# Side-chain substitutions in a nanobody designed against RelE

The target is the bacterial addiction module toxin RelE: MRPYLVRPTAAVDIARAYAWYERQRDGLGEEFLVENRAAMQAVVEAPTAYAVLHRQTRRALVRRFPYGLFFRLMDDVVVFVACFHTRRRPESWKRRG

The starting nanobody, numbered sequentially along its chain, is: QVQLVESGGGLVQAGGTLKLSCAASGSISSMDALAWYRQAPGKQRELVASIIVGGTTYYADSVKGRFTISKDNAENTLYLRMNSLKPEDTAVYYCKAFLILGGGSYSYWGQGTQVTVSS

Backbone model:
């Protein structure tokens, strides 16, 4: 399995999304975690299947939920840098470095 | 199958402190989410605090700065330390564990422990 990292800021993004959905309905945040995990696994398996959006940053969409999982491929390591709502402005994830 | 048993609830004066424990019958180190919920009479159950992927914690605004969620992987126990308790914190507190495996996902709930905060 290809190595990967989740940046602390991306982990916080995921936690905020989880909590927001869980407040809408018990278990909905858990459904988000399932789809987010599946998106992460797909990225780790084939990171170059996702187009570069800006510099070295690529995006995978989370199924069922309007979130993008942002990552970079650096020396065969996948680095997840953000997990933002798809309506969030690009400046937010570009600052993630 | 993981069983969860809460303890540490009780009657406490406003301003007081309680520490809730949730003992698990199996490993909690691999859980995708560990959480405390509470339900006051006549109200919907609400998320109080959680530990999720990478050890990231979340707190509801109503408890932020007063409550601390933690876990002990060696003892398979989740904790909620509650400081500066208020009458509005009165509720049954439940712990929950959530696990994602390749073939599905599993939720485990405790039976609940009563916390009563008197003015």

All structures and effects on binding described here are a model's predictions, presumably reasonable but not measured.

## 1. Positions 58 and 98

The first mutant changes the binder's Y to W at position 58 (CDR2) and F to N at position 98 (CDR3). Predicted binding is essentially unchanged, so the starting design remains the running best. W58 trades a hydrogen bond to target R23 for packing across R16, A19 and R23, while N98 keeps target E30 but loses V34. Gains and losses may cancel.

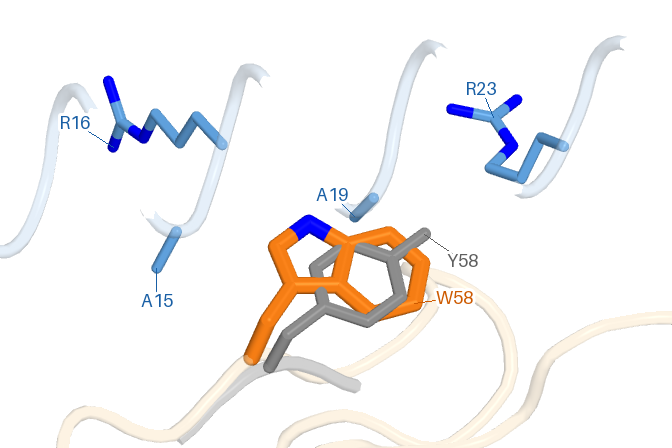
Y to W at position 58 near target A15, R16, A19 and R23, with the old side chain gray, the new one orange and target residues blue. The close-ups each come from a single predicted structure, whose polar contacts are dashed; the text follows the consensus of the predictions, so the two can differ.

## 2. Positions 32 and 52

Changing D to P at position 32 (CDR1) and I to Y at position 52 (CDR2) is predicted to be harmful. The binder adopts a different pose. P32 meets target A11 and cannot replace the salt bridge from D32 to target R37. The bulkier Y52 lies against target V12, A15 and R16, whereas I52 covered I14, A15 and Y18.

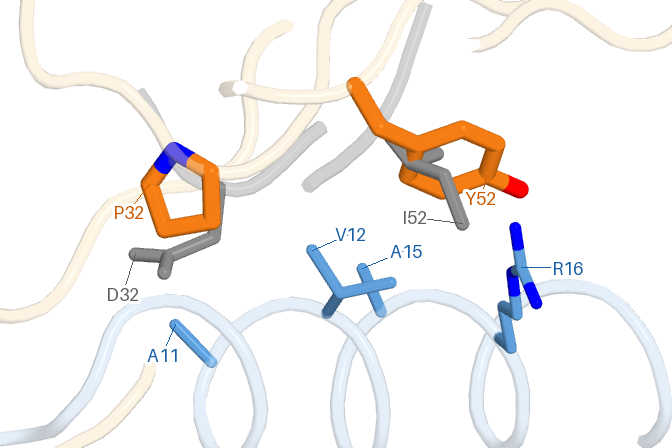
D to P at position 32 and I to Y at position 52 near target A11, V12, A15 and R16, with the old binder laid onto the new pose.

## 3. Positions 33 and 98

With A to M at position 33 (CDR1) and F to K at position 98, predicted binding is much weaker. The model cannot place this mutant reliably. A33 only grazed target Y18 and L33, and methionine may not fit there. Lysine also removes the ring that lay against target E30 and V34.

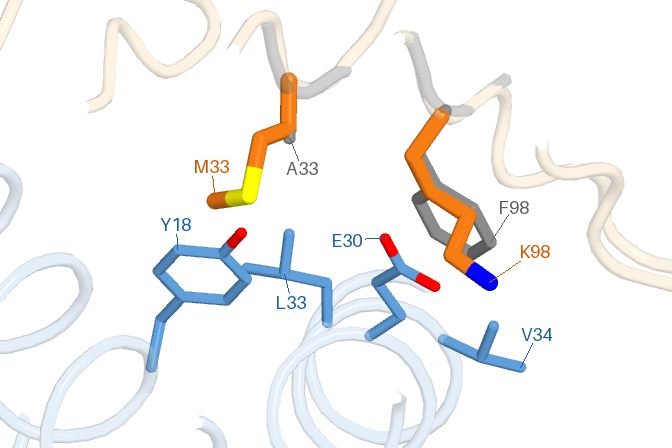
A to M at position 33 and F to K at position 98, laid onto the earlier pose near target Y18, E30, L33 and V34.

## 4. Positions 53 and 99

This mutant carries V to M at position 53 (CDR2) and L to V at position 99 (CDR3). Predicted binding is stronger, and it becomes the running best. V53 scarcely reached target A11 and I14, but the longer, flexible methionine rests on both and on V6. Position 99 makes no lasting contact in either form, so the added hydrophobic packing is the likelier cause, though it is not tested alone. Some packing against target E22 and V34 is lost elsewhere.

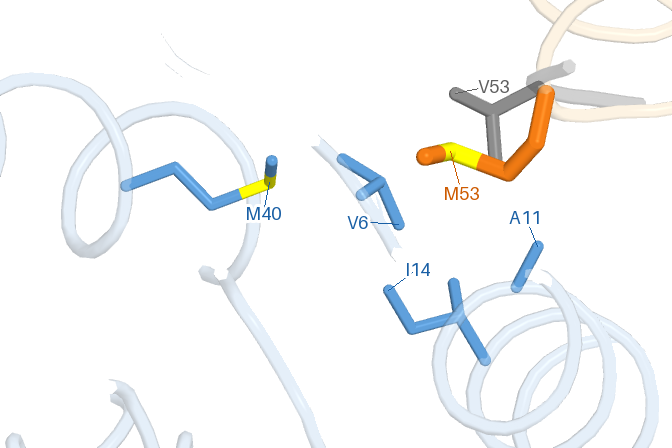
V to M at position 53 near target V6, A11, I14 and M40.

## 5. Positions 50 and 105

Substituting S to E at position 50 (CDR2) and S to Y at position 105 (CDR3) is predicted to be very harmful. No dependable pose emerges. The two serines only brushed target Y18 and V34, respectively. Larger replacements may crowd the interface, and glutamate could bury a charge beside the target's aromatic ring.

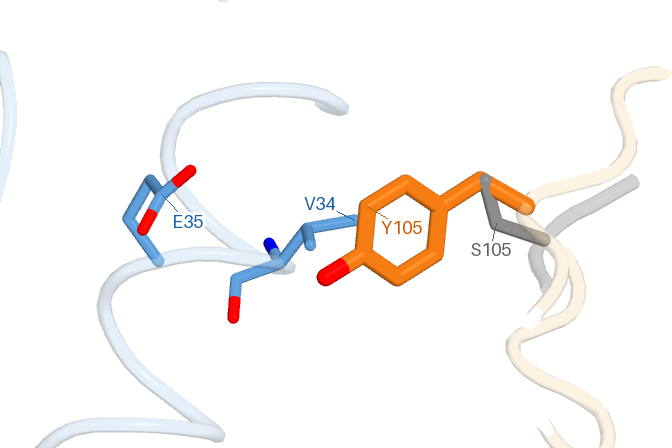
S to Y at position 105, laid onto the earlier pose near target V34 and E35.

## 6. Positions 56 and 58

In CDR2, T to N at position 56 and Y to L at position 58 are predicted to be harmless, without displacing the running best. N56 retains target V12 and A15 but loses A11. L58 covers target A15 and A19 and gives up the hydrogen bond to R23, which therefore appears dispensable.

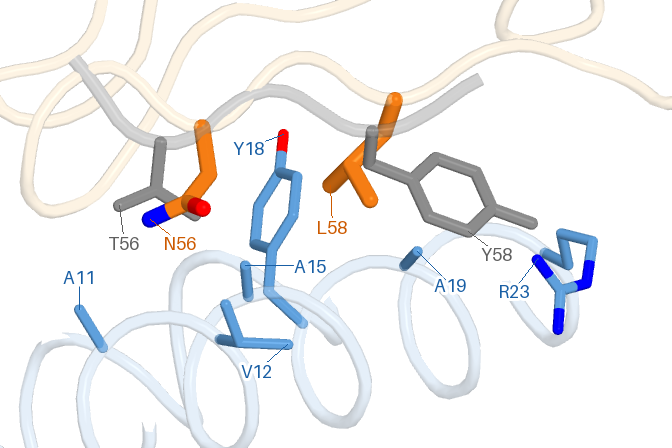
T to N at position 56 and Y to L at position 58 near target A11, V12, A15, Y18, A19 and R23.

## 7. Positions 52 and 56

The pairing of I to V at position 52 and T to V at position 56 is predicted to be helpful, and both are carried forward. V52 keeps target A15 and Y18 but loses I14, and binder M53 loses target V6. V56 covers target A11, V12 and A15 just as threonine did. Contacts alone do not explain the gain, although replacing a hydroxyl with a methyl plausibly suits this nonpolar patch.

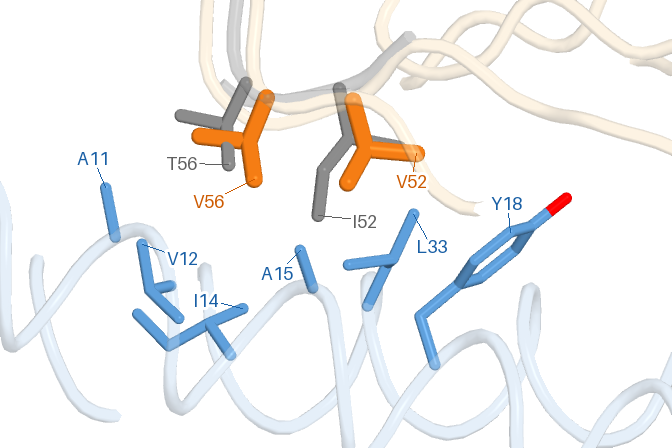
I to V at position 52 and T to V at position 56 near target A11, V12, I14, A15, Y18 and L33.

## 8. Positions 56 and 96

Next come V to W at position 56 and K to H at position 96 (CDR3). Predicted binding is far weaker. Despite its size, W56 retains only target V12, suggesting that it cannot settle against A11 and A15. H96 hydrogen-bonds to target E30, but this mostly uncharged side chain does not reproduce lysine's salt bridge.

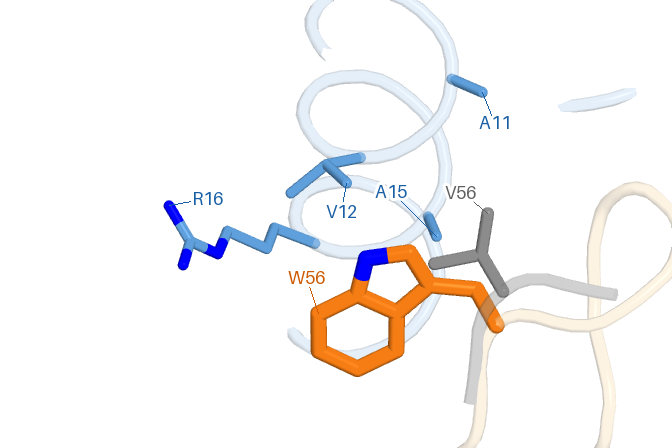
V to W at position 56 near target A11, V12, A15 and R16.

## 9. Positions 53 and 101

Predicted binding is weaker after M to I at position 53 and L to S at position 101 (CDR3). I53 leaves target A11 and I14 and merely skims R37, while position 101 has no stable contact before or after. Like the original valine, isoleucine branches near the backbone and seems to lack methionine's reach.

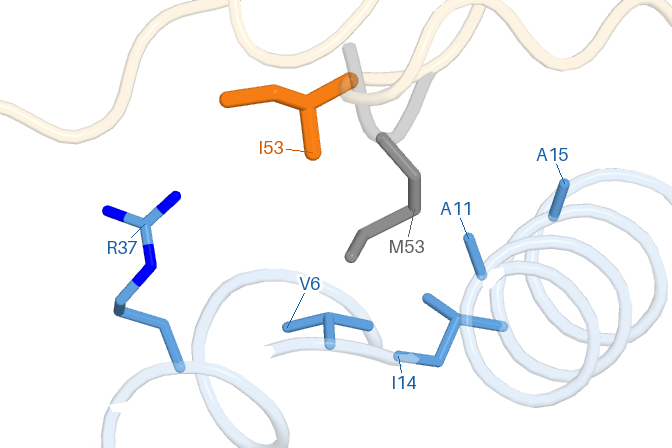
M to I at position 53 near target V6, A11, I14, A15 and R37.

## 10. Positions 100 and 107

Two CDR3 substitutions, I to P at position 100 and S to N at position 107, are predicted to be severely harmful. The complex cannot be modelled with confidence. I100 spanned target L33, V34 and R37, and S107 hydrogen-bonded to target E30. Proline may both shrink the hydrophobic contact and distort the loop.

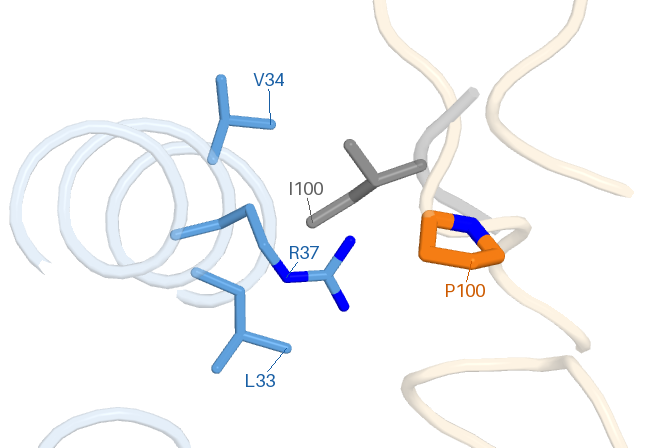
I to P at position 100, laid onto the earlier pose near target L33, V34 and R37.

## 11. Positions 98 and 107

With F to Q at position 98 and S to V at position 107, predicted binding is about the same, and the running best stands. Q98 loses target L33 but hydrogen-bonds to the backbone of target E30, while V107 exchanges its hydrogen bond to E30 for packing. Binder K96 gains a hydrogen bond to target Y18 and a salt bridge to E22, which may compensate.

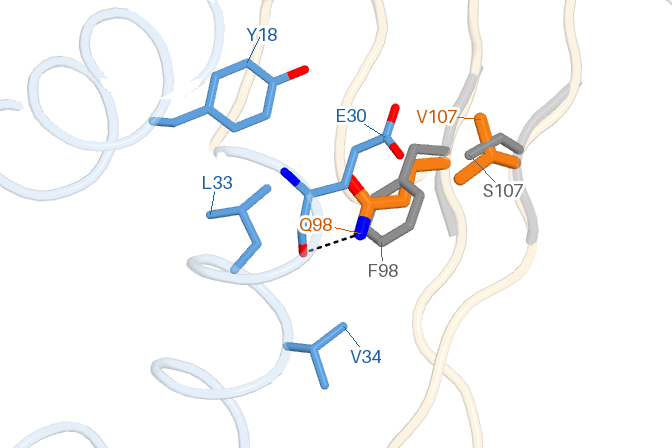
F to Q at position 98 and S to V at position 107 near target Y18, E30, L33 and V34.

## 12. Positions 32 and 52

A mutant with D to N at position 32 and V to A at position 52 has much weaker predicted binding. Its placement is uncertain. Asparagine preserves aspartate's shape but lacks the charge that paired with target R37, and alanine offers less surface to target A15 and Y18. Either loss could be responsible.

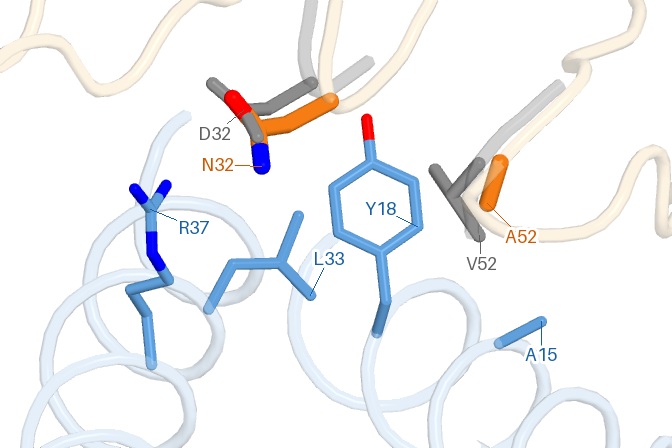
D to N at position 32 and V to A at position 52 near target A15, Y18, L33 and R37.

## 13. Positions 100 and 107

Combining I to Q at position 100 with S to F at position 107 is predicted to be very harmful. Q100 retains target V34 and R37, adding a backbone hydrogen bond with the latter, but loses L33. F107 forfeits the hydrogen bond to target E30 and finds no lasting partner. The new polar contact seems a poor exchange for hydrophobic coverage.

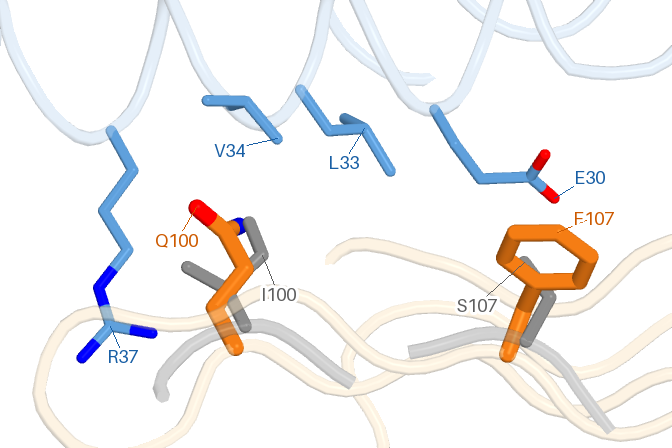
I to Q at position 100 and S to F at position 107 near target E30, L33, V34 and R37.

## 14. Positions 32 and 35

In CDR1, D to S at position 32 and A to S at position 35 leave predicted binding far weaker. S35 forms a hydrogen bond to target Y18, which alanine only grazed. S32, however, hardly reaches target L33 and R37. The missing salt bridge is a likely cause, shared with the earlier mutants at position 32.

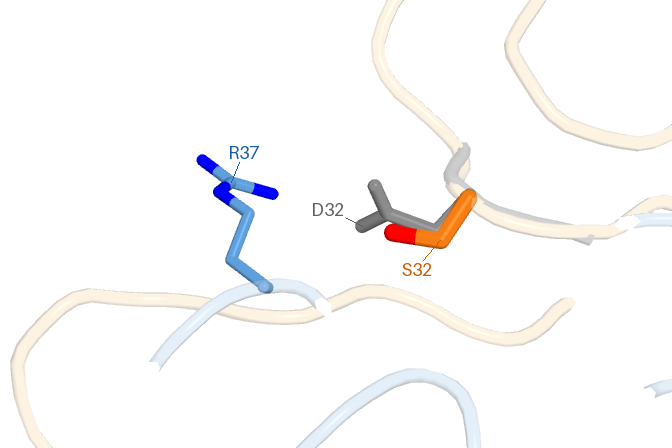
D to S at position 32 near target R37.

## 15. Positions 100 and 105

The substitutions I to F at position 100 and S to F at position 105 are predicted to be strongly harmful. F100 keeps only target R37, losing L33 and V34, while F105 now lies against target V34 and R37. Both rings are hydrophobic, so shape may matter as much as polarity here.

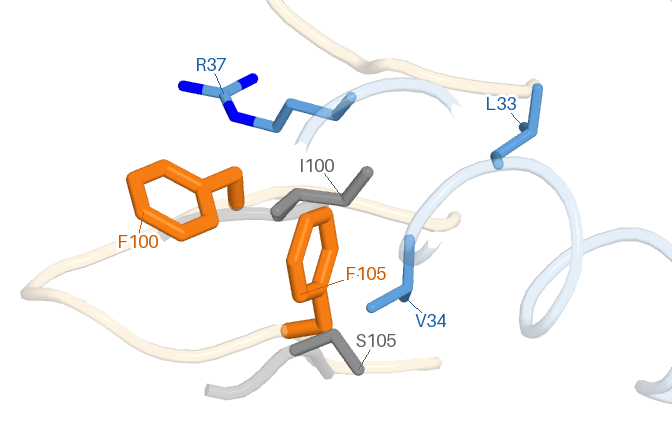
I to F at position 100 and S to F at position 105 near target L33, V34 and R37.

## 16. Positions 98 and 100

After F to H at position 98 and I to H at position 100, predicted binding is much weaker. H98 holds target E30, and H100 holds target V34 and R37, but both lose L33. The polar rings probably leave this hydrophobic target residue poorly covered.

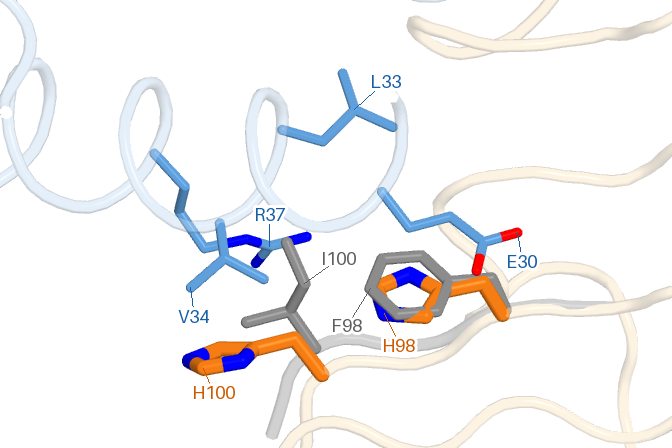
F to H at position 98 and I to H at position 100 near target E30, L33, V34 and R37.

## 17. Positions 32 and 98

This mutant pairs D to G at position 32 with F to Y at position 98, and the result is predicted to be very harmful. The model settles on no trustworthy arrangement. Glycine removes the salt bridge to target R37, and tyrosine adds a hydroxyl near target E30 and L33. Position 98 has tolerated polar residues, which makes glycine the likelier cause.

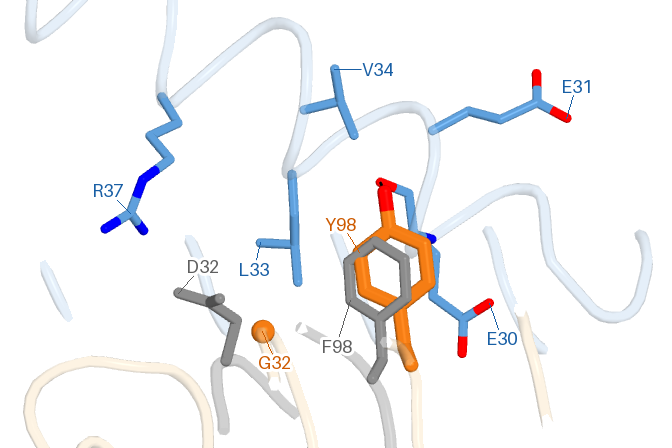
D to G at position 32 and F to Y at position 98, laid onto the earlier pose near target E30, E31, L33, V34 and R37.

## 18. Positions 50 and 98

Predicted binding is far weaker with S to Y at position 50 and F to V at position 98. The binder cannot be placed with confidence. Tyrosine, like glutamate earlier, may overfill the space beside target Y18, while valine may be too short to reach target E30 and L33.

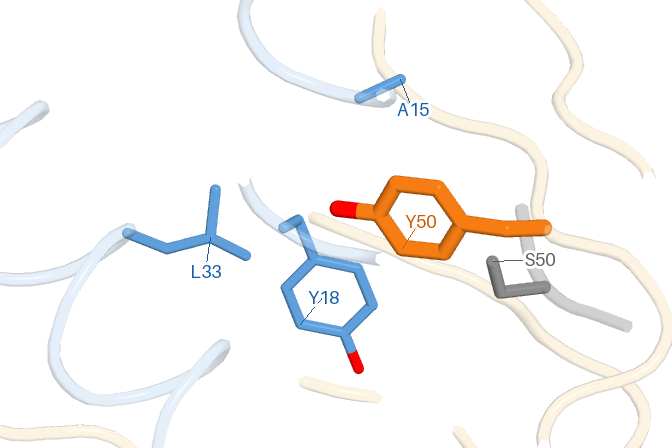
S to Y at position 50, laid onto the earlier pose near target A15, Y18 and L33.

## 19. Positions 58 and 107

With Y to W at position 58 and S to G at position 107, predicted binding is stronger, and this mutant becomes the running best. W58 lies across target A19 and R23 in place of tyrosine's hydrogen bond, and G107 gives up its link to target E30. In the framework, binder E46 gains a salt bridge to target R23, and binder Y37 packs against target E22 and D26. W58 brought no net gain alongside N98 in the first mutant, so neither substitution can be credited alone.

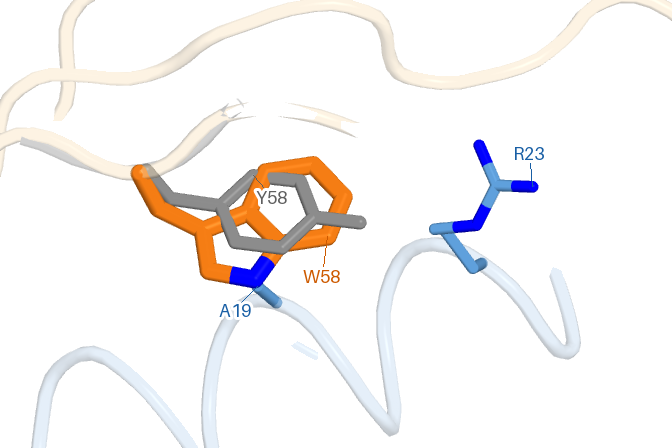
Y to W at position 58 near target A19 and R23.

## What the predictions favor

The last mutant is the best overall, with a confidently modelled interface and much stronger predicted binding than the starting design. It carries V52, M53, V56, W58, V99 and G107.

Its sequence is: QVQLVESGGGLVQAGGTLKLSCAASGSISSMDALAWYRQAPGKQRELVASIVMGGVTWYADSVKGRFTISKDNAENTLYLRMNSLKPEDTAVYYCKAFVILGGGSYGYWGQGTQVTVSS

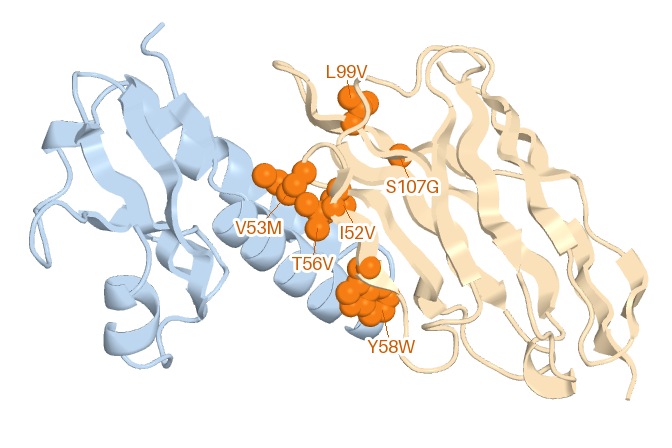
The final complex, with the target pale blue, the binder pale orange and side chains that differ from the start as orange spheres.

Along the target helix from A11 to R23, the predictions favor nonpolar binder side chains of fitting size: valines at 52 and 56, a long methionine at 53, and tryptophan at 58, where tyrosine and leucine also serve. On the other helix, they favor an aliphatic I100 over target L33, V34 and R37. Binder F98 packs alongside it, though asparagine and glutamine are tolerated in particular pairings.

Complementary charges complete the modelled interface. Binder D32 pairs with target R37, K96 with target E30, R45 with target D26 and E46 with target R23, while binder Y37 hydrogen-bonds to target E22. These last three framework positions are never varied.

Since all substitutions come in pairs, individual blame is inferred. The predictions nonetheless argue against removing the charge at binder position 32 or, on less evidence, 96. They also disfavor replacing I100, enlarging the small residues at 33, 50 and 105, and placing bulky rings at 52 or 56.